A tryptophan on the first long helix of the target marks the site we are trying to cover. The target is a WXG100 family type VII secretion protein from Brevibacterium, and the binder is an 86-residue minibinder with two helices.

Target sequence: MDTSFEIAIKEWMHIADTLRTHGHQTSNLQGVAWHSISADAFKRDVEARATDFHTAASLAERVSHALAVHGQAVEAVSKVVLGR

Starting binder: SKKEKIKKTKKFLKQVKKLQKEHNKAAKLLALLLDEDDDDGDDDDELSPRRAKIIKLSKRVAKIIKDNIEWLADSFVKFVKDEEDN

Predicted structure:
Amino acid sequence: MDTSFEIAIKEWMHIADTLRTHGHQTSNLQGVAWHSISADAFKRDVEARATDFHTAASLAERVSHALAVHGQAVEAVSKVVLGR
Amino acid sequence: SKKEKIKKTKKFLKQVKKLQKEHNKAAKLLALLLDEDDDDGDDDDELSPRRAKIIKLSKRVAKIIKDNIEWLADSFVKFVKDEEDN
Repeated sequence: MDTSFEIAIKEWMHIADTLRTHGHQTSNLQGVAWHSISADAFKRDVEARATDFHTAASLAERVSHALAVHGQAVEAVSKVVLGR
Repeated sequence: SKKEKIKKTKKFLKQVKKLQKEHNKAAKLLALLLDEDDDDGDDDDELSPRRAKIIKLSKRVAKIIKDNIEWLADSFVKFVKDEEDN
């Protein structure tokens, strides 16, 4: 069992959770009454940023899952090599 | 209201530290993945494509975080200051 893979798997899931929280906080800016002339452009920018955070959260989850699969494959190969 | 706007803005900016921390964490994890390689071991079995995918996805996450930190520093702060001046 490789402790570095377990730590990385958990850390990437934590990154995903944090990014998802940031996405929600970014979307919440849309509910503020912005009054300047550039408010519409800002709101579109905010929407794009919230989407980026949710995309990044999904990608971080994919990293965690890929690390789990990779770590199991590395372990299996190591047993074959070392068990000889 | 103006008070509510300021409060929500401060709450959002408070998250910047967490975002910076996540960027540092992602960069560190990516550096560990890159560090272990380019030796002869060249075994191009199934492990190589999975490792390449992990590195690619990790880079995309780190870039998204970094780009958004830059947006906070450049665009968000300037816009909020303009709103306060009006």

That tryptophan is W12. Nothing here is measured in a lab: every structure and every effect on binding is computed. Each mutant is made from, and compared with, the best design so far.

Q: Binder L47, on the second helix, rests against target H70, A73 and V74. What happens to predicted binding with L to K at position 47?

A: Very little, so the starting design stays. The lysine finds no steady partner, which suggests that the leucine's contacts contribute little.

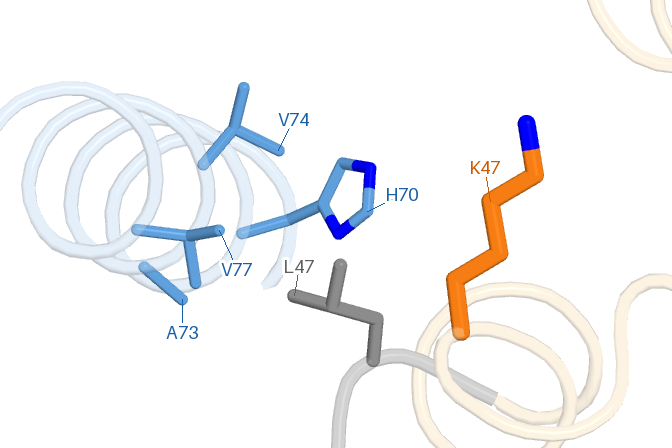
L to K at position 47 near target H70, A73, V74 and V77, with the old side chain gray, the new one orange and target residues blue. In every panel, a dashed line is a polar contact in that particular model; some don't hold up in repeat predictions, and the text doesn't count them.

Q: Binder D67 only grazes target R49. D to E at position 67: keep or toss?

A: Either, as predicted binding holds level, and we stay with aspartate. The longer acid still just brushes R49.

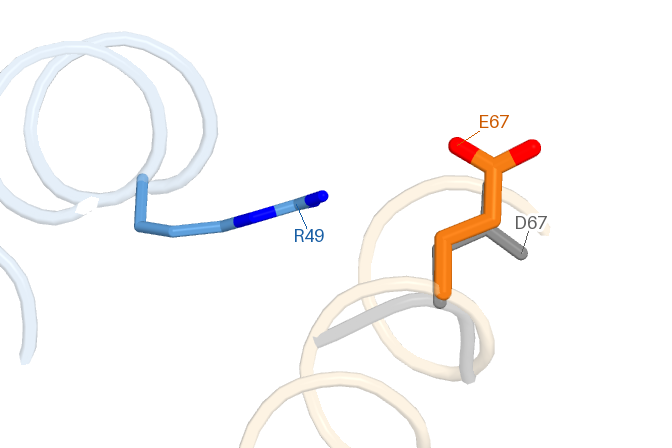
D to E at position 67, beside target R49.

Q: Binder L57 lies against target R62 and V63. True or false: L to Y at position 57 weakens predicted binding?

A: False; it barely shifts, and we leave the change behind. Tyrosine reaches target L59 and hydrogen-bonds to R62, but extra contacts need not bring a gain.

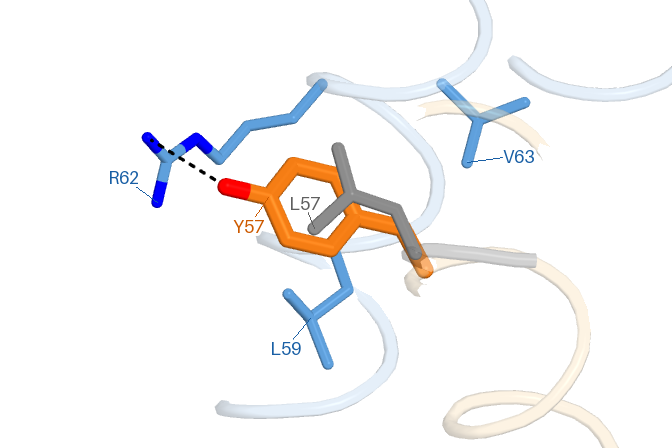
L to Y at position 57, with target L59, R62 and V63.

Q: Binder W71 nestles among target F42, D45, V46 and R49, hydrogen-bonding to D45. Could W to Y at position 71 boost binding?

A: No, predicted binding falls sharply, and we keep tryptophan. The mutant cannot be placed reliably on the target. Tyrosine's smaller ring probably cannot cover the same surface.

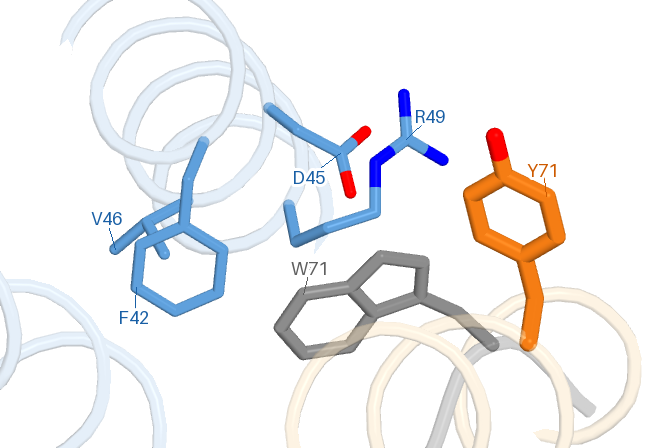
W to Y at position 71, with target F42, D45, V46 and R49.

Q: Binder K2, at the start of the first helix, has no lasting target contact. Does L to K's reverse, K to L at position 2, lose or gain affinity?

A: It gains predicted affinity and becomes the best design so far. Leucine has no lasting contact either, so the cause is unclear. Farther along, contacts rearrange, with binder V16 meeting target H22 and F53.

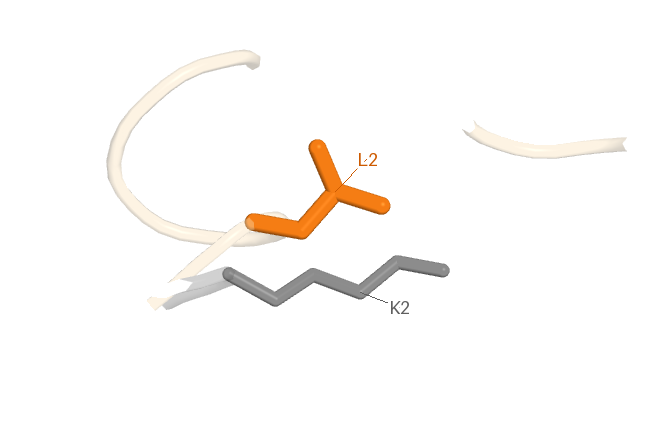
K to L at position 2, with the old binder laid onto the new pose and no target residue close enough to draw.

Q: Binder T9 skims target L29, and binder Q15 skims target H22 and Q25. What happens with T to M at position 9 plus Q to D at position 15?

A: Predicted binding is roughly unchanged, and neither is carried forward. Methionine reaches target F42 and aspartate leans on H22, with no net benefit.

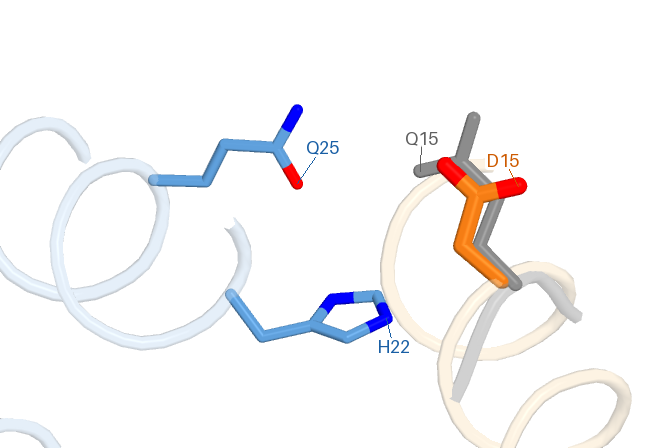
Q to D at position 15, with target H22 and Q25.

Q: Binder L57 touches target R62 and V63, while binder N68 touches target R49 and F53. L to M at position 57 with N to L at position 68: keep or toss?

A: Toss; predicted binding is much worse. Methionine keeps the same partners, leucine adds target D52, and the binder shifts its pose. A greasy side chain may sit poorly between charged R49 and D52, though either change could be responsible.

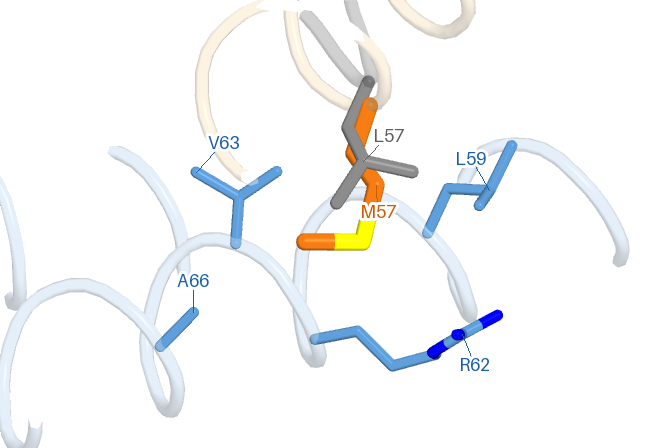
L to M at position 57, with target L59, R62, V63 and A66.

Q: Binder K5 touches target V32, and binder L57 still meets target R62 and V63. True or false: K to M at position 5 with L to Q at position 57 weakens binding?

A: False; predicted binding strengthens, and we carry both forward. Methionine covers V32 and target W34, while glutamine makes only glancing contact. An uncharged chain plausibly suits that nonpolar loop, but the two effects cannot be separated.

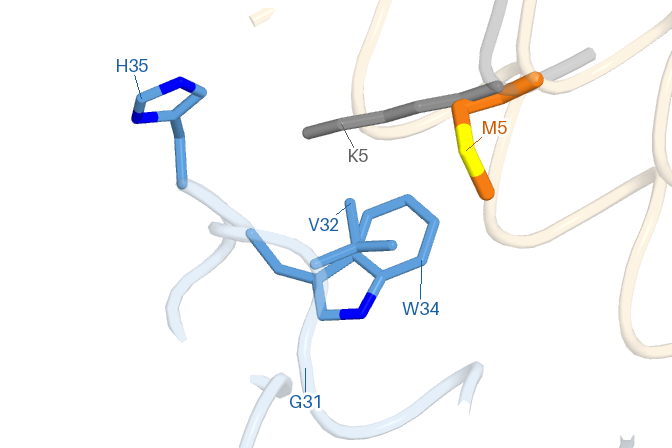
K to M at position 5, with target G31, V32, W34 and H35.

Q: Binder L19 fits among target I15, T18, L19 and H22, and binder R60 touches target L59. Could L to Y at position 19 with R to Y at position 60 boost binding?

A: No, the prediction drops steeply, and we discard both. Each tyrosine keeps the old partners, and Y19 hydrogen-bonds to the backbone of target I15. Binder V16 loses target F53, so the ring at 19 may be crowding the helices apart.

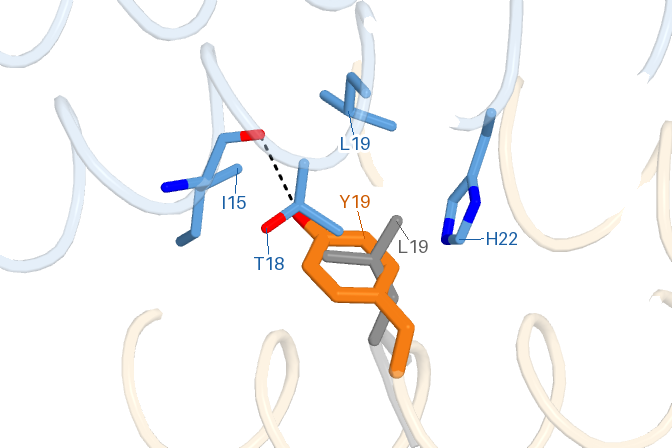
L to Y at position 19, with target I15, T18, L19 and H22.

Q: Binder L19 has those same neighbours, and binder L47 now touches target H70. Does L to R at position 19 with L to F at position 47 lose or gain affinity?

A: It loses a great deal of predicted affinity, leaving no trustworthy pose, and is dropped. Since position 47 tolerates lysine, the likelier cause is a long, charged arginine in the snug site at 19, though this pair cannot prove it.

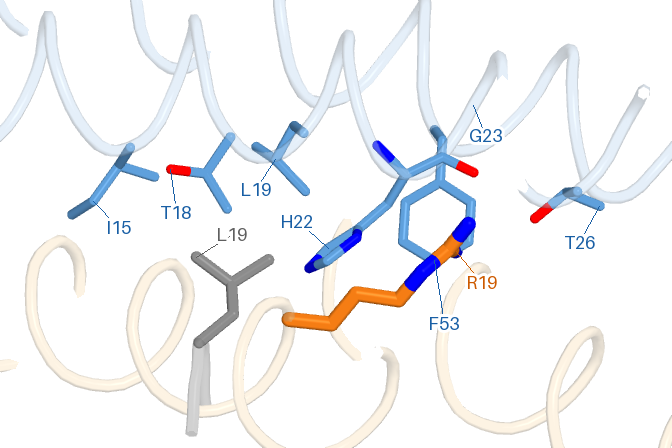
L to R at position 19, laid onto the earlier design's pose, with target I15, T18, L19, H22, G23, T26 and F53.

Q: Binder A26 sits against target W12, and binder V61 against target A56 and L59. What happens with A to E at position 26 plus V to L at position 61?

A: Predicted binding gets far weaker, so both go. Glutamate lands near the like charge of target E11, and both larger side chains press on W12. Repulsion, crowding or both could explain it.

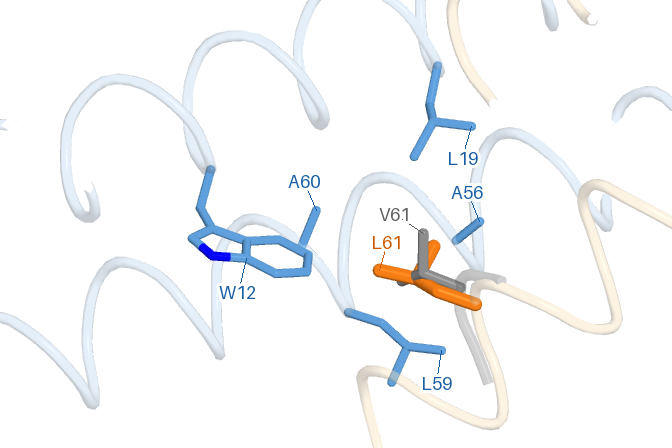
V to L at position 61, with target W12, L19, A56, L59 and A60.

Q: Binder F12 covers target H22, Q25 and T26, while binder Q57 grazes target L59, R62 and V63. F to Y at position 12 with Q to E at position 57: keep or toss?

A: Toss; predicted binding worsens, despite a salt bridge from glutamate to R62. Tyrosine hydrogen-bonds to the backbone of Q25 but leaves H22 and T26. The new polar bonds may not repay the lost packing.

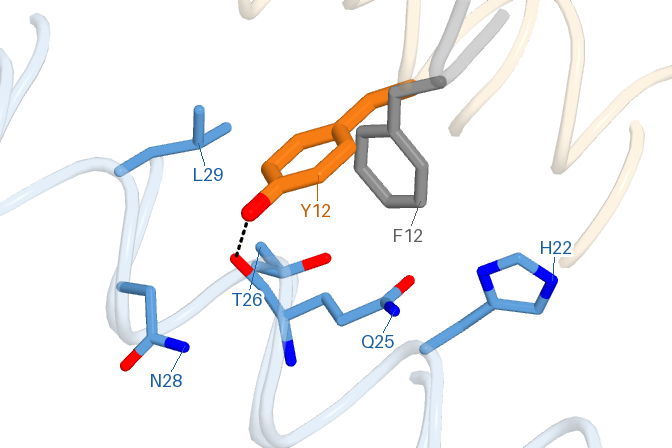
F to Y at position 12, with target H22, Q25, T26, N28 and L29.

Q: Binder L47 touches target H70, and binder V61 touches target A56 and L59. True or false: L to Y at position 47 with V to A at position 61 weakens binding?

A: True in the prediction, so we adopt neither. Tyrosine has no steady partner, and alanine hardly reaches A56 and L59. Underfilling at 61 is a plausible cause.

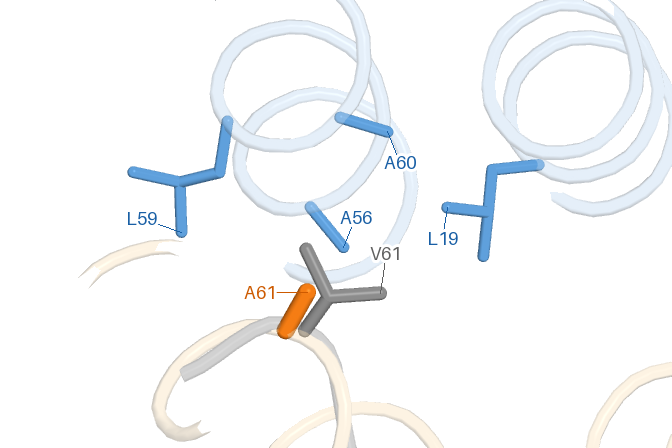
V to A at position 61, with target L19, A56, L59 and A60.

Q: Binder F12 lies over target H22, Q25 and T26, and binder S58 abuts target W12. Could F to Y at position 12 with S to M at position 58 boost binding?

A: No, expected binding is greatly reduced, and both are dropped. Tyrosine hydrogen-bonds to T26 and the backbone of H22. Methionine meets W12, but binder L30 loses target V63, perhaps through crowding.

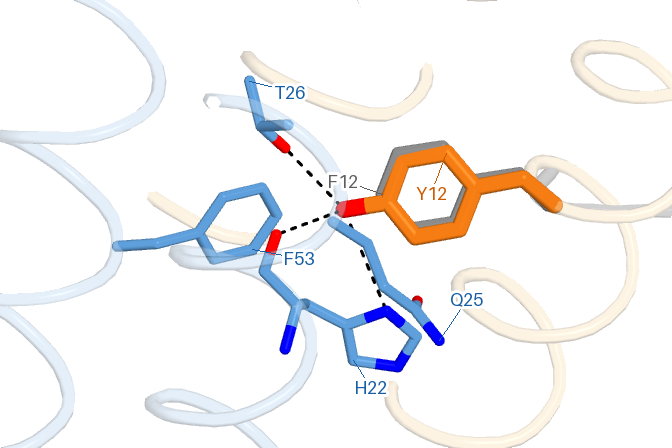
F to Y at position 12, with target H22, Q25, T26 and F53.

Q: Binder L33, late in the first helix, contacts target S4 and F5. Does L to M at position 33 lose or gain affinity?

A: It loses predicted affinity, so leucine stays. Methionine keeps both partners and adds target A8, so the contacts do not explain the loss.

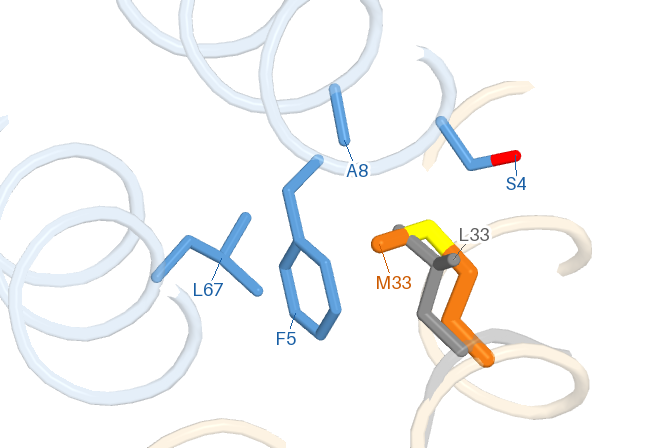
L to M at position 33, with target S4, F5, A8 and L67.

Q: Binder L30 spans target W12, V63 and L67, while binder R50 brushes target V69, H70 and A73. What happens with L to I at position 30 plus R to I at position 50?

A: Predicted binding weakens greatly, and we reject the pair. I50 settles on H70, but I30 misses V63. Isoleucine branches nearer the backbone and may fit worse at 30, though neither change is tested alone.

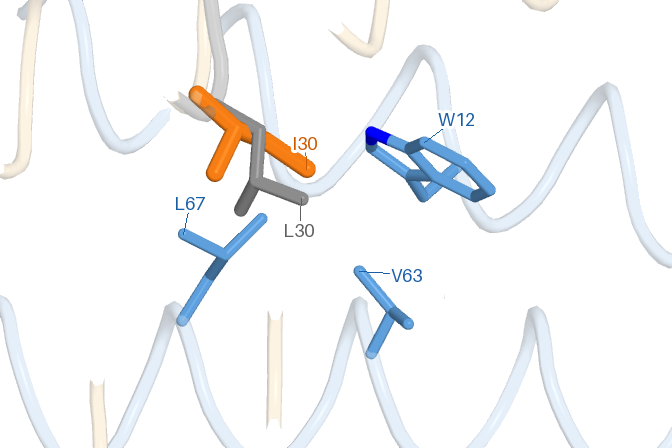
L to I at position 30, with target W12, V63 and L67.

Q: Binder S58 sits against target W12. S to V at position 58: keep or toss?

A: Toss; predicted binding declines. Valine adds target V63, while binder L30 loses it, as in the methionine mutant. Extra bulk here seems to displace a useful neighbour.

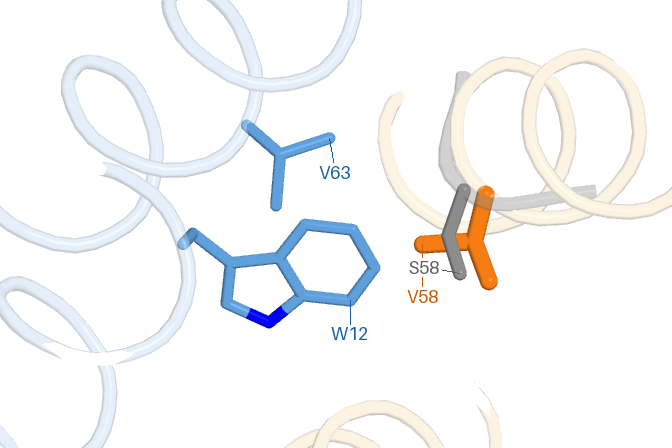
S to V at position 58, with target W12 and V63.

Q: Binder F12 contacts target H22, Q25 and T26, and binder F79 contacts target W34 and F42. True or false: F to L at position 12 with F to M at position 79 weakens binding?

A: False; predicted binding improves, and we keep both. Each retains its partners, and binder L2 now reaches W34. Slimmer side chains may let the helices settle better, but the credit belongs to the pair.

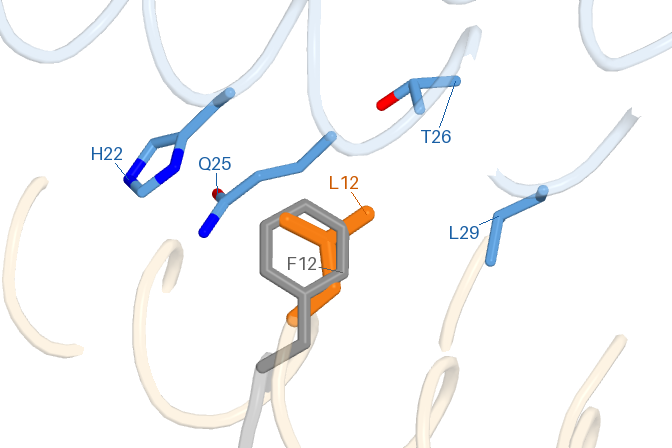
F to L at position 12, with target H22, Q25, T26 and L29.

This last mutant is the best overall, with a confidently modelled interface and far better predicted binding than the start. It carries K to L at position 2, K to M at position 5, F to L at position 12, L to Q at position 57 and F to M at position 79.

Final binder: SLKEMIKKTKKLLKQVKKLQKEHNKAAKLLALLLDEDDDDGDDDDELSPRRAKIIKQSKRVAKIIKDNIEWLADSFVKMVKDEEDN

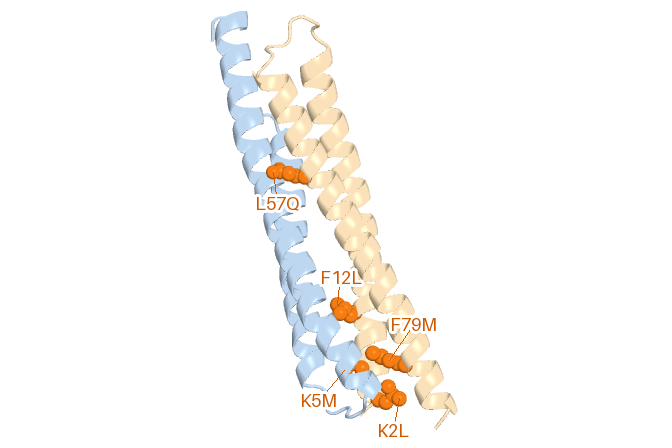
The final complex, with the target pale blue, the binder pale orange and side chains that differ from the start as orange spheres.

So what does this target want? The predictions favor tryptophan at binder position 71, against target F42, D45, V46 and R49. Around target W12, they favor a small serine at binder position 58, with leucine at 33 nearby. At target W34 and its neighbours, they favor flexible, nonpolar side chains: binder L2, M5 and M79.

On evidence from paired changes, they also favor binder L12 and L19 along the target's first helix, A26 and L30 beside W12, V61 against the second helix, and a polar N68. Binder positions 47, 57 and 67 allow some variation. The predictions argue against extra bulk around target W12, an acid beside target E11, and tyrosine at binder positions 12, 19 or 71. Here, a close fit appears to matter more than an added hydrogen bond or salt bridge.